The nanobody in this run covered a patch of phenylalanine-4-hydroxylase where aromatic and charged side chains project from several helices, flanked by loops. Everything here about structure and binding was computed, and none of it was measured.

Target sequence: MPKDTSYTSLHPDENGLFPYSADDDAVWGELFNRQMAFLPGKVAPEYLDGVGKLGLTADKTPQVKDIDARLGALTGAGAHGVPAIIPPSQFYDLLSQRKFPVATFLRRREHMDYIEEPDLFHEVFGHCPMLAHPDYADFIEGFGKRAIALGKGYSWHMFRLFWFTVEFGMIRTKDGLRAYGAGIVSSPSEAAHAMSDAPLMQEFDLLTVFRTPYRIDIVQPTYFVIDSFEQLARVLDADFAALIDKAKEMGDLPALFAAAKAV

Starting nanobody: QVQLQESGGGLVQPGGSLRLSCAASGSIAAMEALGWYRQPPGKQREWVATIMYRNLADYADSVKGRFAISRDNAKNTVYLQMNDLKPEDTAVYYCNARGSGVDSWGQGTQVTVSS

Predicted starting complex, target first:
């Protein structure tokens, strides 16, 4: 049967709780178990530590309120449920407060292998565990503050930084390259791809990040590798306006993916 | 260059609704940002709405609450739902796609709000 491709944001009750069904709990548990069986040896140890610290399990769909409280106690971070569509200003404002905006719907069973839009699993399983790390939480806060200060004229390039760190970042560890980006850790195909020889692994460089085009509908042909989460936090020391202006003047680097088909 | 083609414009009475479509010749999922602009008679082109990854969508103040941008990646189409239309919304509406070294514009579709 044709599937309904739309999702509706859930709204919390007067106690701040979202109405997840037993079927949502089953979907969550299947997604959780699948990824946790795969991720050891592929993701940063700090990510797995965060999963444990947030009390994420296969047994029940997590409530944003509980994740928010746990992150608050750990690093002063948080999670905030949002509608499916929000303005970039609200997105950056929440990040500037160390709060991650969380889509509140969970994917339906027909989307177990792929969903185009971030859902609760992507947001909570993918993004929230890293916020238990203080340097990472500092990066999120500073990123949001810088994006606000720069304004709409810089939002596009600021989102490339988000894409190649928060969403698709890799880190060098003593045991090899590991993923910490939410788009990698929450996706079986992306996680397998990121650990293969197929993608180009680039040393993190902010100007190069600002110049690198991306697509949302493919496994990523390239990832940027940081040496530590302390290094990631120090990215905030850069003059973002000057670097983005320079990136605009130099133009984009050649895409490492096939161009969108032109006529 | 990605080719963009708008449709759905026309004549509508004040308070009416229209849905603009923008069909792309290539994958819109490859684009970092998709948007709508408009050019009112005798005025400069002005921004109307933008949608990015995570459905981050933003609107000009003059249309906020009345217009909704959306996309369907499977159909390679961007939409602008326009409700509660006013004579001030009369303009040629342009679709824009940005990303992958591309900044592409459609040819425009006329929207006229008049009794």
């Amino acid at each position: 049967m044709p599937k309904d491709t739309s999702y509706t944001s859930l709204h919390p009750d007067e106690n701040g709780l979202f109405p997840y069904s037993a079927d949502d709990d089953a979907v969550w548990g299947e997604l959780f178990n699948r990824q946790m069986a795969f991720l050891p040896g592929k993701v940063a140890p700090e990510y797995l530590d965060g999963v444990g610290k947030l009390g994420l399990t296969a047994d029940k769909t997590p409530q944003v309120k509980d994740i928010d409280a746990r992150l608050g106690a750990l690093t002063g971070a948080g999670a905030h449920g949002v509608p499916a569509i929000i303005p970039p200003s609200q997105f950056y404002d929440l990040l500037s407060q160390r709060k991650f905006p969380v889509a509140t719907f969970l994917r339906r069973r027909e989307h177990m292998d792929y969903i185009e839009e971030p859902d609760l699993f992507h947001e909570v399983f993918g993004h929230c565990p890293m916020l238990a790390h203080p340097d990472y939480a500092d990066f999120i806060e500073g990123f949001g503050k810088r994006a606000i200060a720069l304004g709409k004229g810089y939002s596009w390039h600021m989102f490339r930084l988000f894409w190649f760190t928060v969403e698709f970042g890799m880190i060098r560890t003593k045991d090899g390259l590991r993923a910490y980006g939410a788009g990698i850790v929450s996706s079986p195909s992306e996680a397998a791809h990121a650990m293969s020889d197929a993608p180009l692994m680039q040393e993190f460089d902010l100007l190069t990040v600002f110049r690198t085009p991306y697509r949302i509908d493919i496994v990523q042909p390239t990832y940027f590798v940081i040496d530590s989460f302390e290094q990631l936090a120090r990215v905030l020391d850069a003059d973002f306006a000057a670097l983005i202006d320079k990136a605009k003047e130099m133009g984009d680097l050649p895409a490492l993916f096939a161009a969108a088909k032109a006529v | 260059q990605v080719q963009l083609q708008e449709s759905g414009g026309g004549l509508v009475q004040p308070g009416g609704s229209l849905r603009l479509s923008c069909a792309a010749s290539g994958s819109i999922a490859a684009m970092e940002a998709l948007g709508w602009y408009r050019q009112p008679p005798g005025k400069q082109r002005e921004w109307v709405a933008t949608i990015m990854y995570r459905n981050l969508a933003d609107y000009a103040d003059s249309v906020k609450g009345r217009f909704a941008i959306s996309r369907d990646n499977a159909k390679n189409t961007v939409y602008l739902q326009m409700n509660d239309l006013k004579p001030e919304d009369t303009a040629v509406y342009y679709c824009n796609a940005r990303g992958s070294g591309v900044d592409s514009w459609g040819q425009g579709t006329q929207v006229t709000v008049s009794s």

Numbering runs sequentially along each chain, with no antibody scheme. At the start, CDR1 lay against the target's Trp156 and its Tyr214–Asp217 loop, CDR2 reached toward Phe91, Glu123 and Phe159, and CDR3 touched Trp156 and Phe257.

## Variant 1: A29L

With A29L, the binder's engagement with the target was predicted to be enhanced. In CDR1, alanine had touched only the target's Asp217. Leucine also reached Glu116 and Ile216 and formed a backbone-to-backbone hydrogen bond with Ile216, so the larger side chain probably helped seat the loop. This became the current lead.

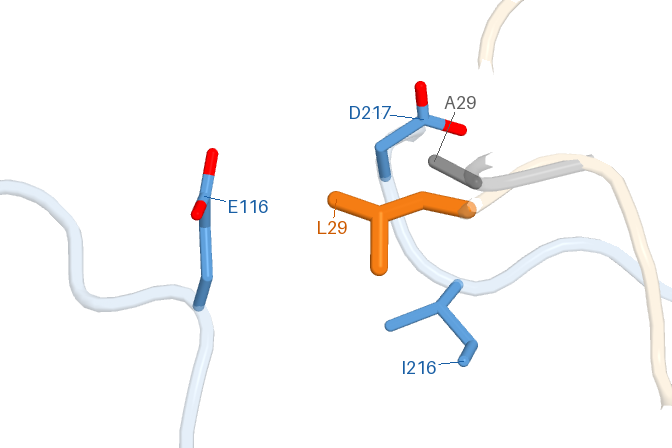
A29L beside Glu116, Ile216 and Asp217, with the old side chain gray, the new one orange and target residues blue. Here and below, any dashes link polar atoms that lie close in one sampled model; only those that persist from model to model count as bonds in the text.

## Variant 2: R98K

My read on R98K, from the prediction, was no real difference in affinity. Both residues rested against the target's Trp156, suggesting that either long, positive side chain suited this CDR3 spot. The lead kept arginine.

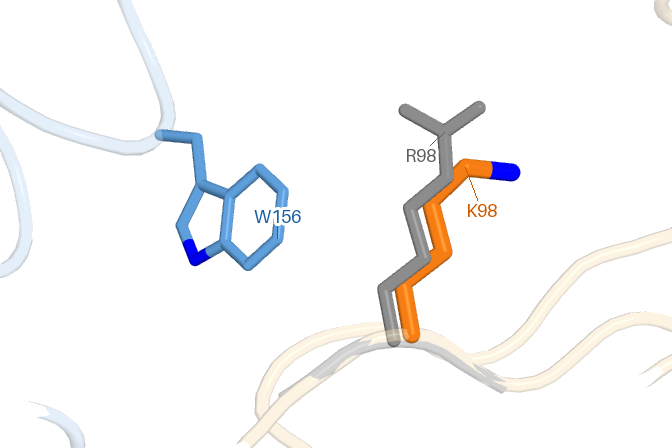
R98K next to the target's Trp156.

## Variant 3: E32W and G101L

The E32W plus G101L variant showed essentially unchanged predicted binding and was not kept. The binder's Glu32 had a salt bridge to the target's Arg160 and hydrogen bonds to Trp156 and the Tyr214 backbone. Tryptophan traded these for packing against Trp156 and Phe159, and the binder's Leu29 and Ala30 lost their hold on Ile216 and Arg215. In CDR3, glycine had only grazed the target's Asp252, whereas leucine met Ala255 and Phe257. Gains may have offset losses, but neither swap was tested alone.

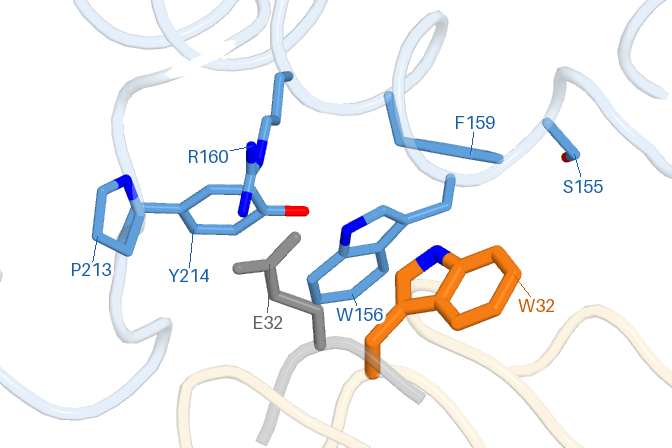
E32W with the target's Trp156, Phe159, Arg160 and Tyr214.

## Variant 4: A30S

Swapping in A30S left the modelled binder about level with the current lead. Serine sat against the target's Arg215 just as alanine had, and its hydroxyl found no hydrogen-bond partner on the target. Alanine stayed.

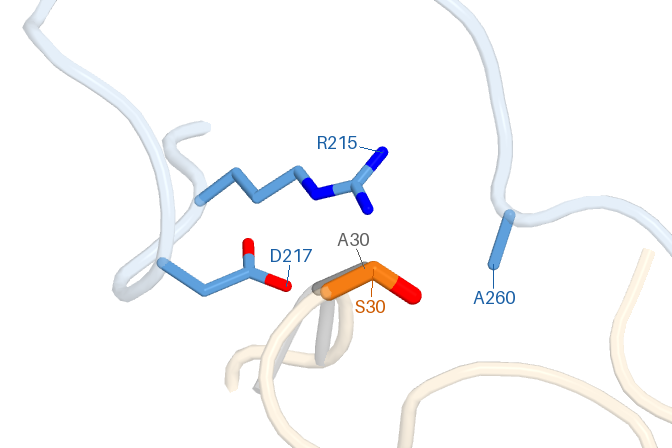
A30S near the target's Arg215 and Asp217.

## Variant 5: S27T

With S27T, engagement was expected to be preserved. Serine's hydrogen bond to the target's Asp217 gave way to threonine packing against Ala260, so that bond appeared replaceable. The lead was unchanged.

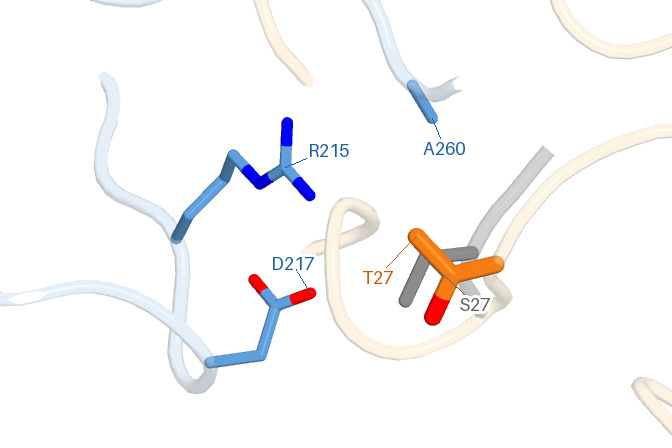
S27T with the target's Asp217 and Ala260.

## Variant 6: E32D

For E32D, the computed verdict was a probable loss in affinity. Aspartate kept the salt bridge to the target's Arg160 but, being one methylene shorter, missed the hydrogen bonds to Trp156 and Tyr214. The binder's Met52 picked up Trp156, while Leu29 lost its backbone bond and both Tyr53 and Arg54 shed some packing. Charge alone was apparently not enough, and glutamate stayed.

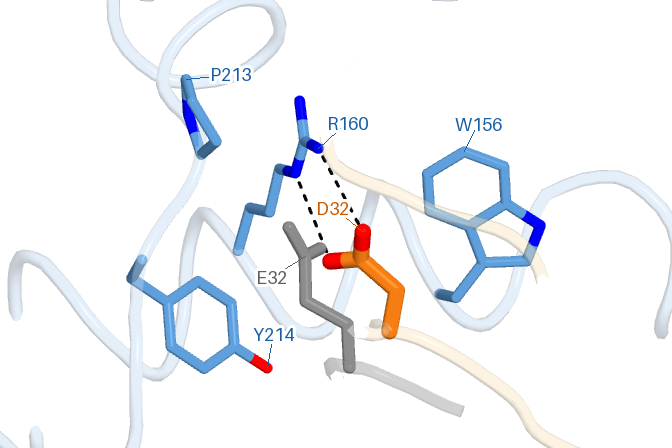
E32D among the target's Trp156, Arg160 and Tyr214.

## Variant 7: S27L

The S27L variant showed poorer predicted binding and was dropped. Leucine gave up serine's hydrogen bond and only brushed the target's Asp217 and Ala260, while the binder's Leu29 lost its backbone bond to Ile216. Since threonine had managed without serine's bond, the likelier problem was bulk unsettling CDR1.

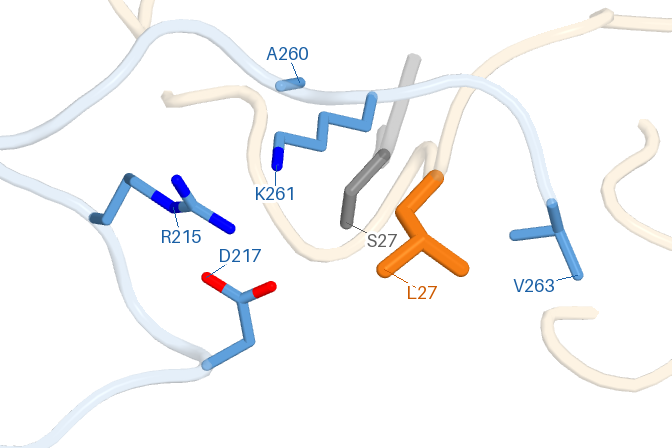
S27L near the target's Arg215, Asp217 and Ala260.

## Variant 8: A30T and S100D

Swapping in A30T and S100D gave a binder predicted to be weaker, so both were left out. Threonine still lay against the target's Arg215, and aspartate pressed on Phe257, which serine had touched lightly. The binder's Trp47 gained contact with Lys152, but Leu29 stopped packing against Ile216. A branched residue crowding CDR1 or a charge beside an aromatic ring could each have been responsible.

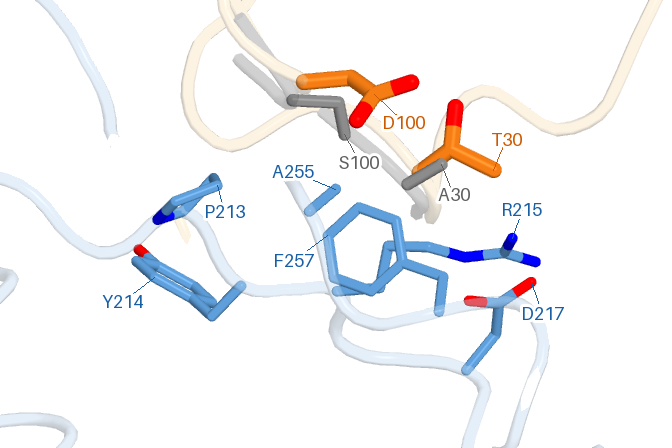
A30T and S100D with the target's Arg215, Ala255 and Phe257.

## Variant 9: L29Y

With L29Y, engagement was predicted to be impaired. Tyrosine touched the same target residues as leucine and hydrogen-bonded to the Glu116 backbone, but the backbone bond to Ile216 disappeared. The ring may have been too large to let the two main chains meet. Leucine stayed.

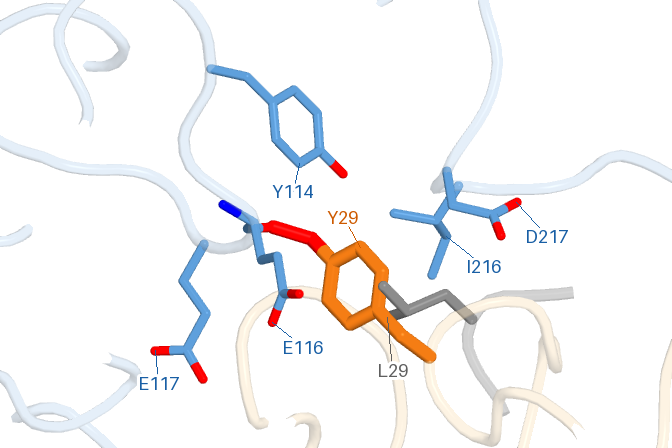
L29Y against the target's Glu116, Ile216 and Asp217.

## Variant 10: R54Q

My read on the R54Q model was a likely drop in affinity. This CDR2 arginine had formed salt bridges with the target's Glu123 and Glu167, hydrogen-bonded to the Pro101 backbone, and lain against Phe91, Phe100 and Pro118. Glutamine retained only Pro118 and added a bond to the Glu116 backbone, while the binder's Leu56 slipped off Ile86. This acidic, aromatic-lined site seemed to need both length and positive charge, and arginine stayed.

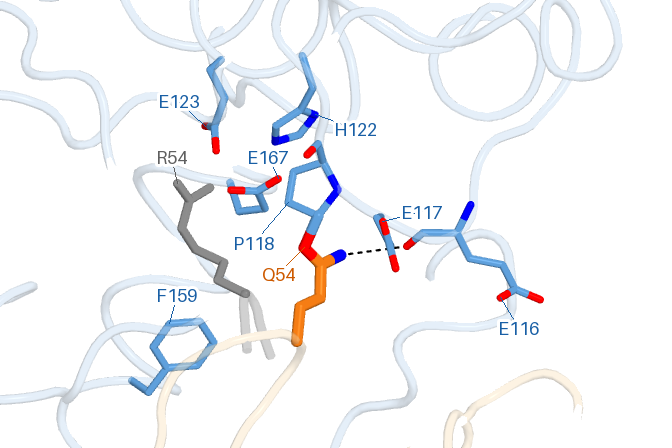
R54Q with the target's Glu116, Pro118, Glu123 and Glu167.

## Variant 11: A33L

The A33L variant showed better predicted binding. Alanine had made no consistent target contact, whereas leucine reached from CDR1 to the target's Trp156. Covering more of that ring with a hydrophobic side chain plausibly outweighed the lost contact between the binder's Arg54 and Phe100. This became the current lead, carrying A29L and A33L.

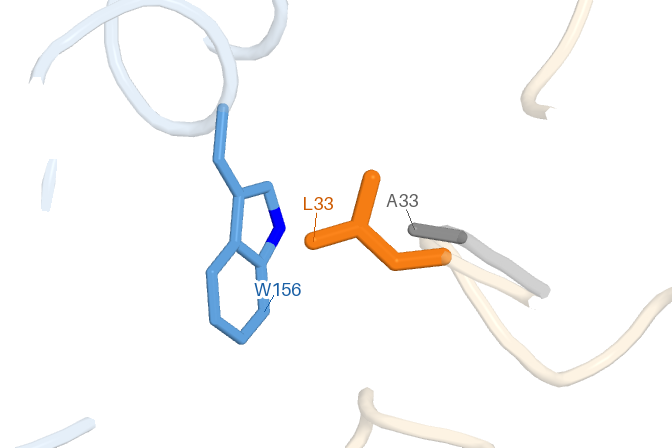
A33L beside the target's Trp156.

## Variant 12: L29P

Swapping in L29P produced a far weaker binder in the model. Proline lost all of leucine's contacts and merely grazed the target's Arg215. It has no backbone NH and restricts loop shape, either of which could have broken the pairing with Ile216. The binder's Ile28 found a backbone bond to Ala260, but Ser27 lost Asp217, Tyr53 lost Pro118, and Arg54 lost its salt bridge to Glu167. The swap was discarded.

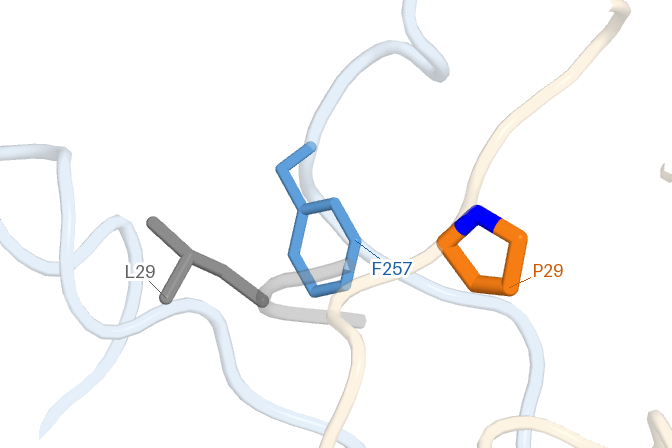
L29P with the target's Phe257, the old binder laid onto the new pose.

## Variant 13: L29G and N55G

With L29G and N55G together, engagement was expected to suffer. The binder's Gly29 kept the backbone bond to the target's Ile216 but none of leucine's packing. In CDR2, Gly55 exchanged asparagine's contact with Ile85 for a backbone bond to Ile86, and framework Arg71 lost its salt bridge to Glu117. Lost packing or added flexibility could explain this, though the swaps could not be judged separately. Neither was kept.

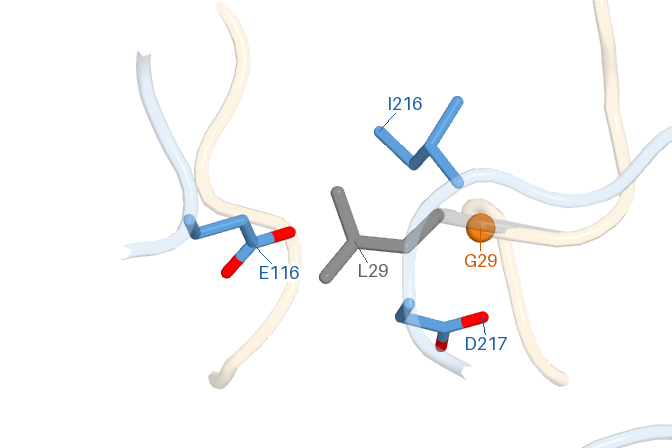
L29G with the target's Glu116, Ile216 and Asp217.

## Variant 14: S100G

For S100G, the computation suggested no real change in affinity. Serine had rested on the target's Phe257, while glycine only skimmed Pro213, Ala255 and Phe257. That small CDR3 contact seemed to contribute little, and the lead stayed as it was.

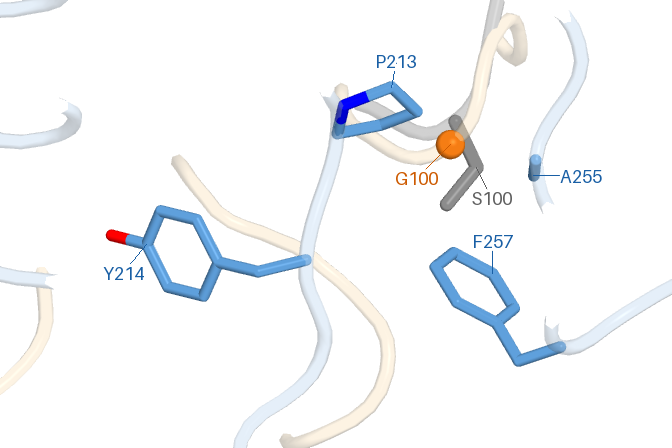
S100G near the target's Pro213, Ala255 and Phe257.

## Variant 15: M31F and V102T

The M31F plus V102T variant showed improved predicted binding and became the current lead. Neither original residue had a steady target contact. Phenylalanine in CDR1 just brushed the target's Ile216, threonine in CDR3 stayed clear, and the binder's Arg54 regained Phe100. These contacts did not really explain the gain, and neither swap could be credited alone.

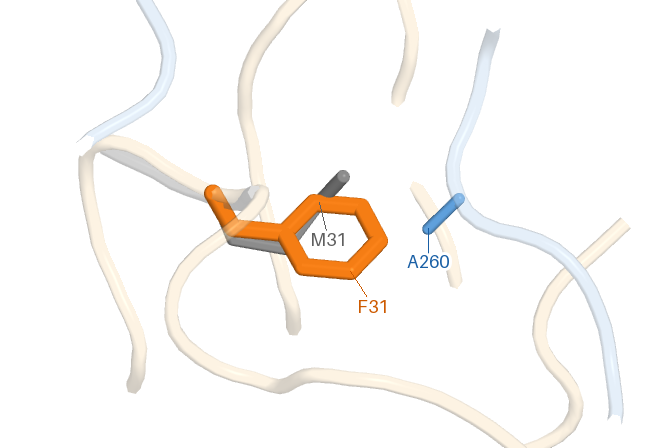
M31F with the target's Ala260.

## Variant 16: Y53Q

Swapping in Y53Q left a binder computed to be weaker. The CDR2 tyrosine had nestled among the target's Pro118, Phe159, Trp163, Glu167 and Ile216. Glutamine kept Phe159 and Ile216 and added Tyr214, but lost the rest. New contacts from the binder's Arg54, Asn55 and Asp58 did not compensate, suggesting that this largely hydrophobic site favored a broad ring. Tyrosine stayed.

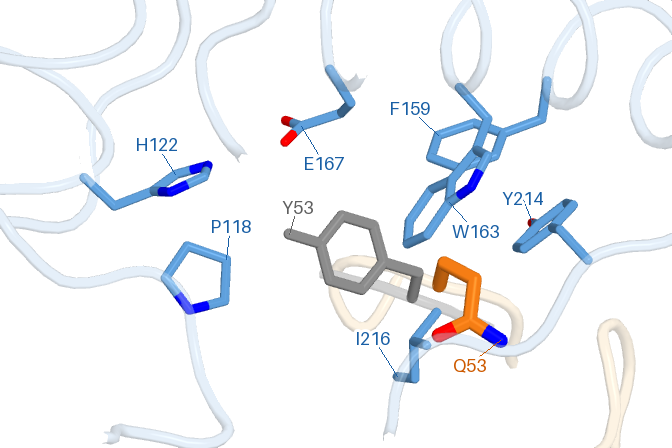
Y53Q among the target's Pro118, Phe159, Trp163 and Ile216.

## What this target wants

The best design was variant 15, which carried A29L, M31F, A33L and V102T and was predicted to bind far better than the starting nanobody.

Final nanobody: QVQLQESGGGLVQPGGSLRLSCAASGSILAFELLGWYRQPPGKQREWVATIMYRNLADYADSVKGRFAISRDNAKNTVYLQMNDLKPEDTAVYYCNARGSGTDSWGQGTQVTVSS

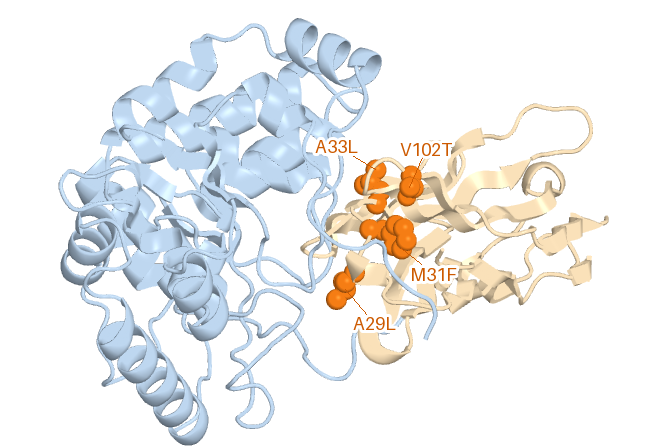
The final complex, with the target pale blue, the binder pale orange and side chains that differ from the start as orange spheres.

The predictions favor an interface carried by CDR1 and CDR2. In CDR1, they favor a medium-sized aliphatic residue at 29 with its backbone paired to the target's Ile216, leucine at 33 against Trp156, and glutamate over aspartate at 32, by Arg160 and Tyr214. In CDR2, they favor an aromatic at 53 beside the target's Phe159 and Trp163, and arginine at 54 reaching Glu123 and Glu167. The binder's Leu56, Ala57 and Asp58 also made contacts but were never varied, and Phe31 and Thr102 are supported only as a pair.

Binder positions 27, 30, 98 and 100 tolerated certain conservative swaps without a predicted gain. The models argue against bulk at 27, tyrosine and especially proline at 29, and shorter polar replacements at 32, 53 and 54.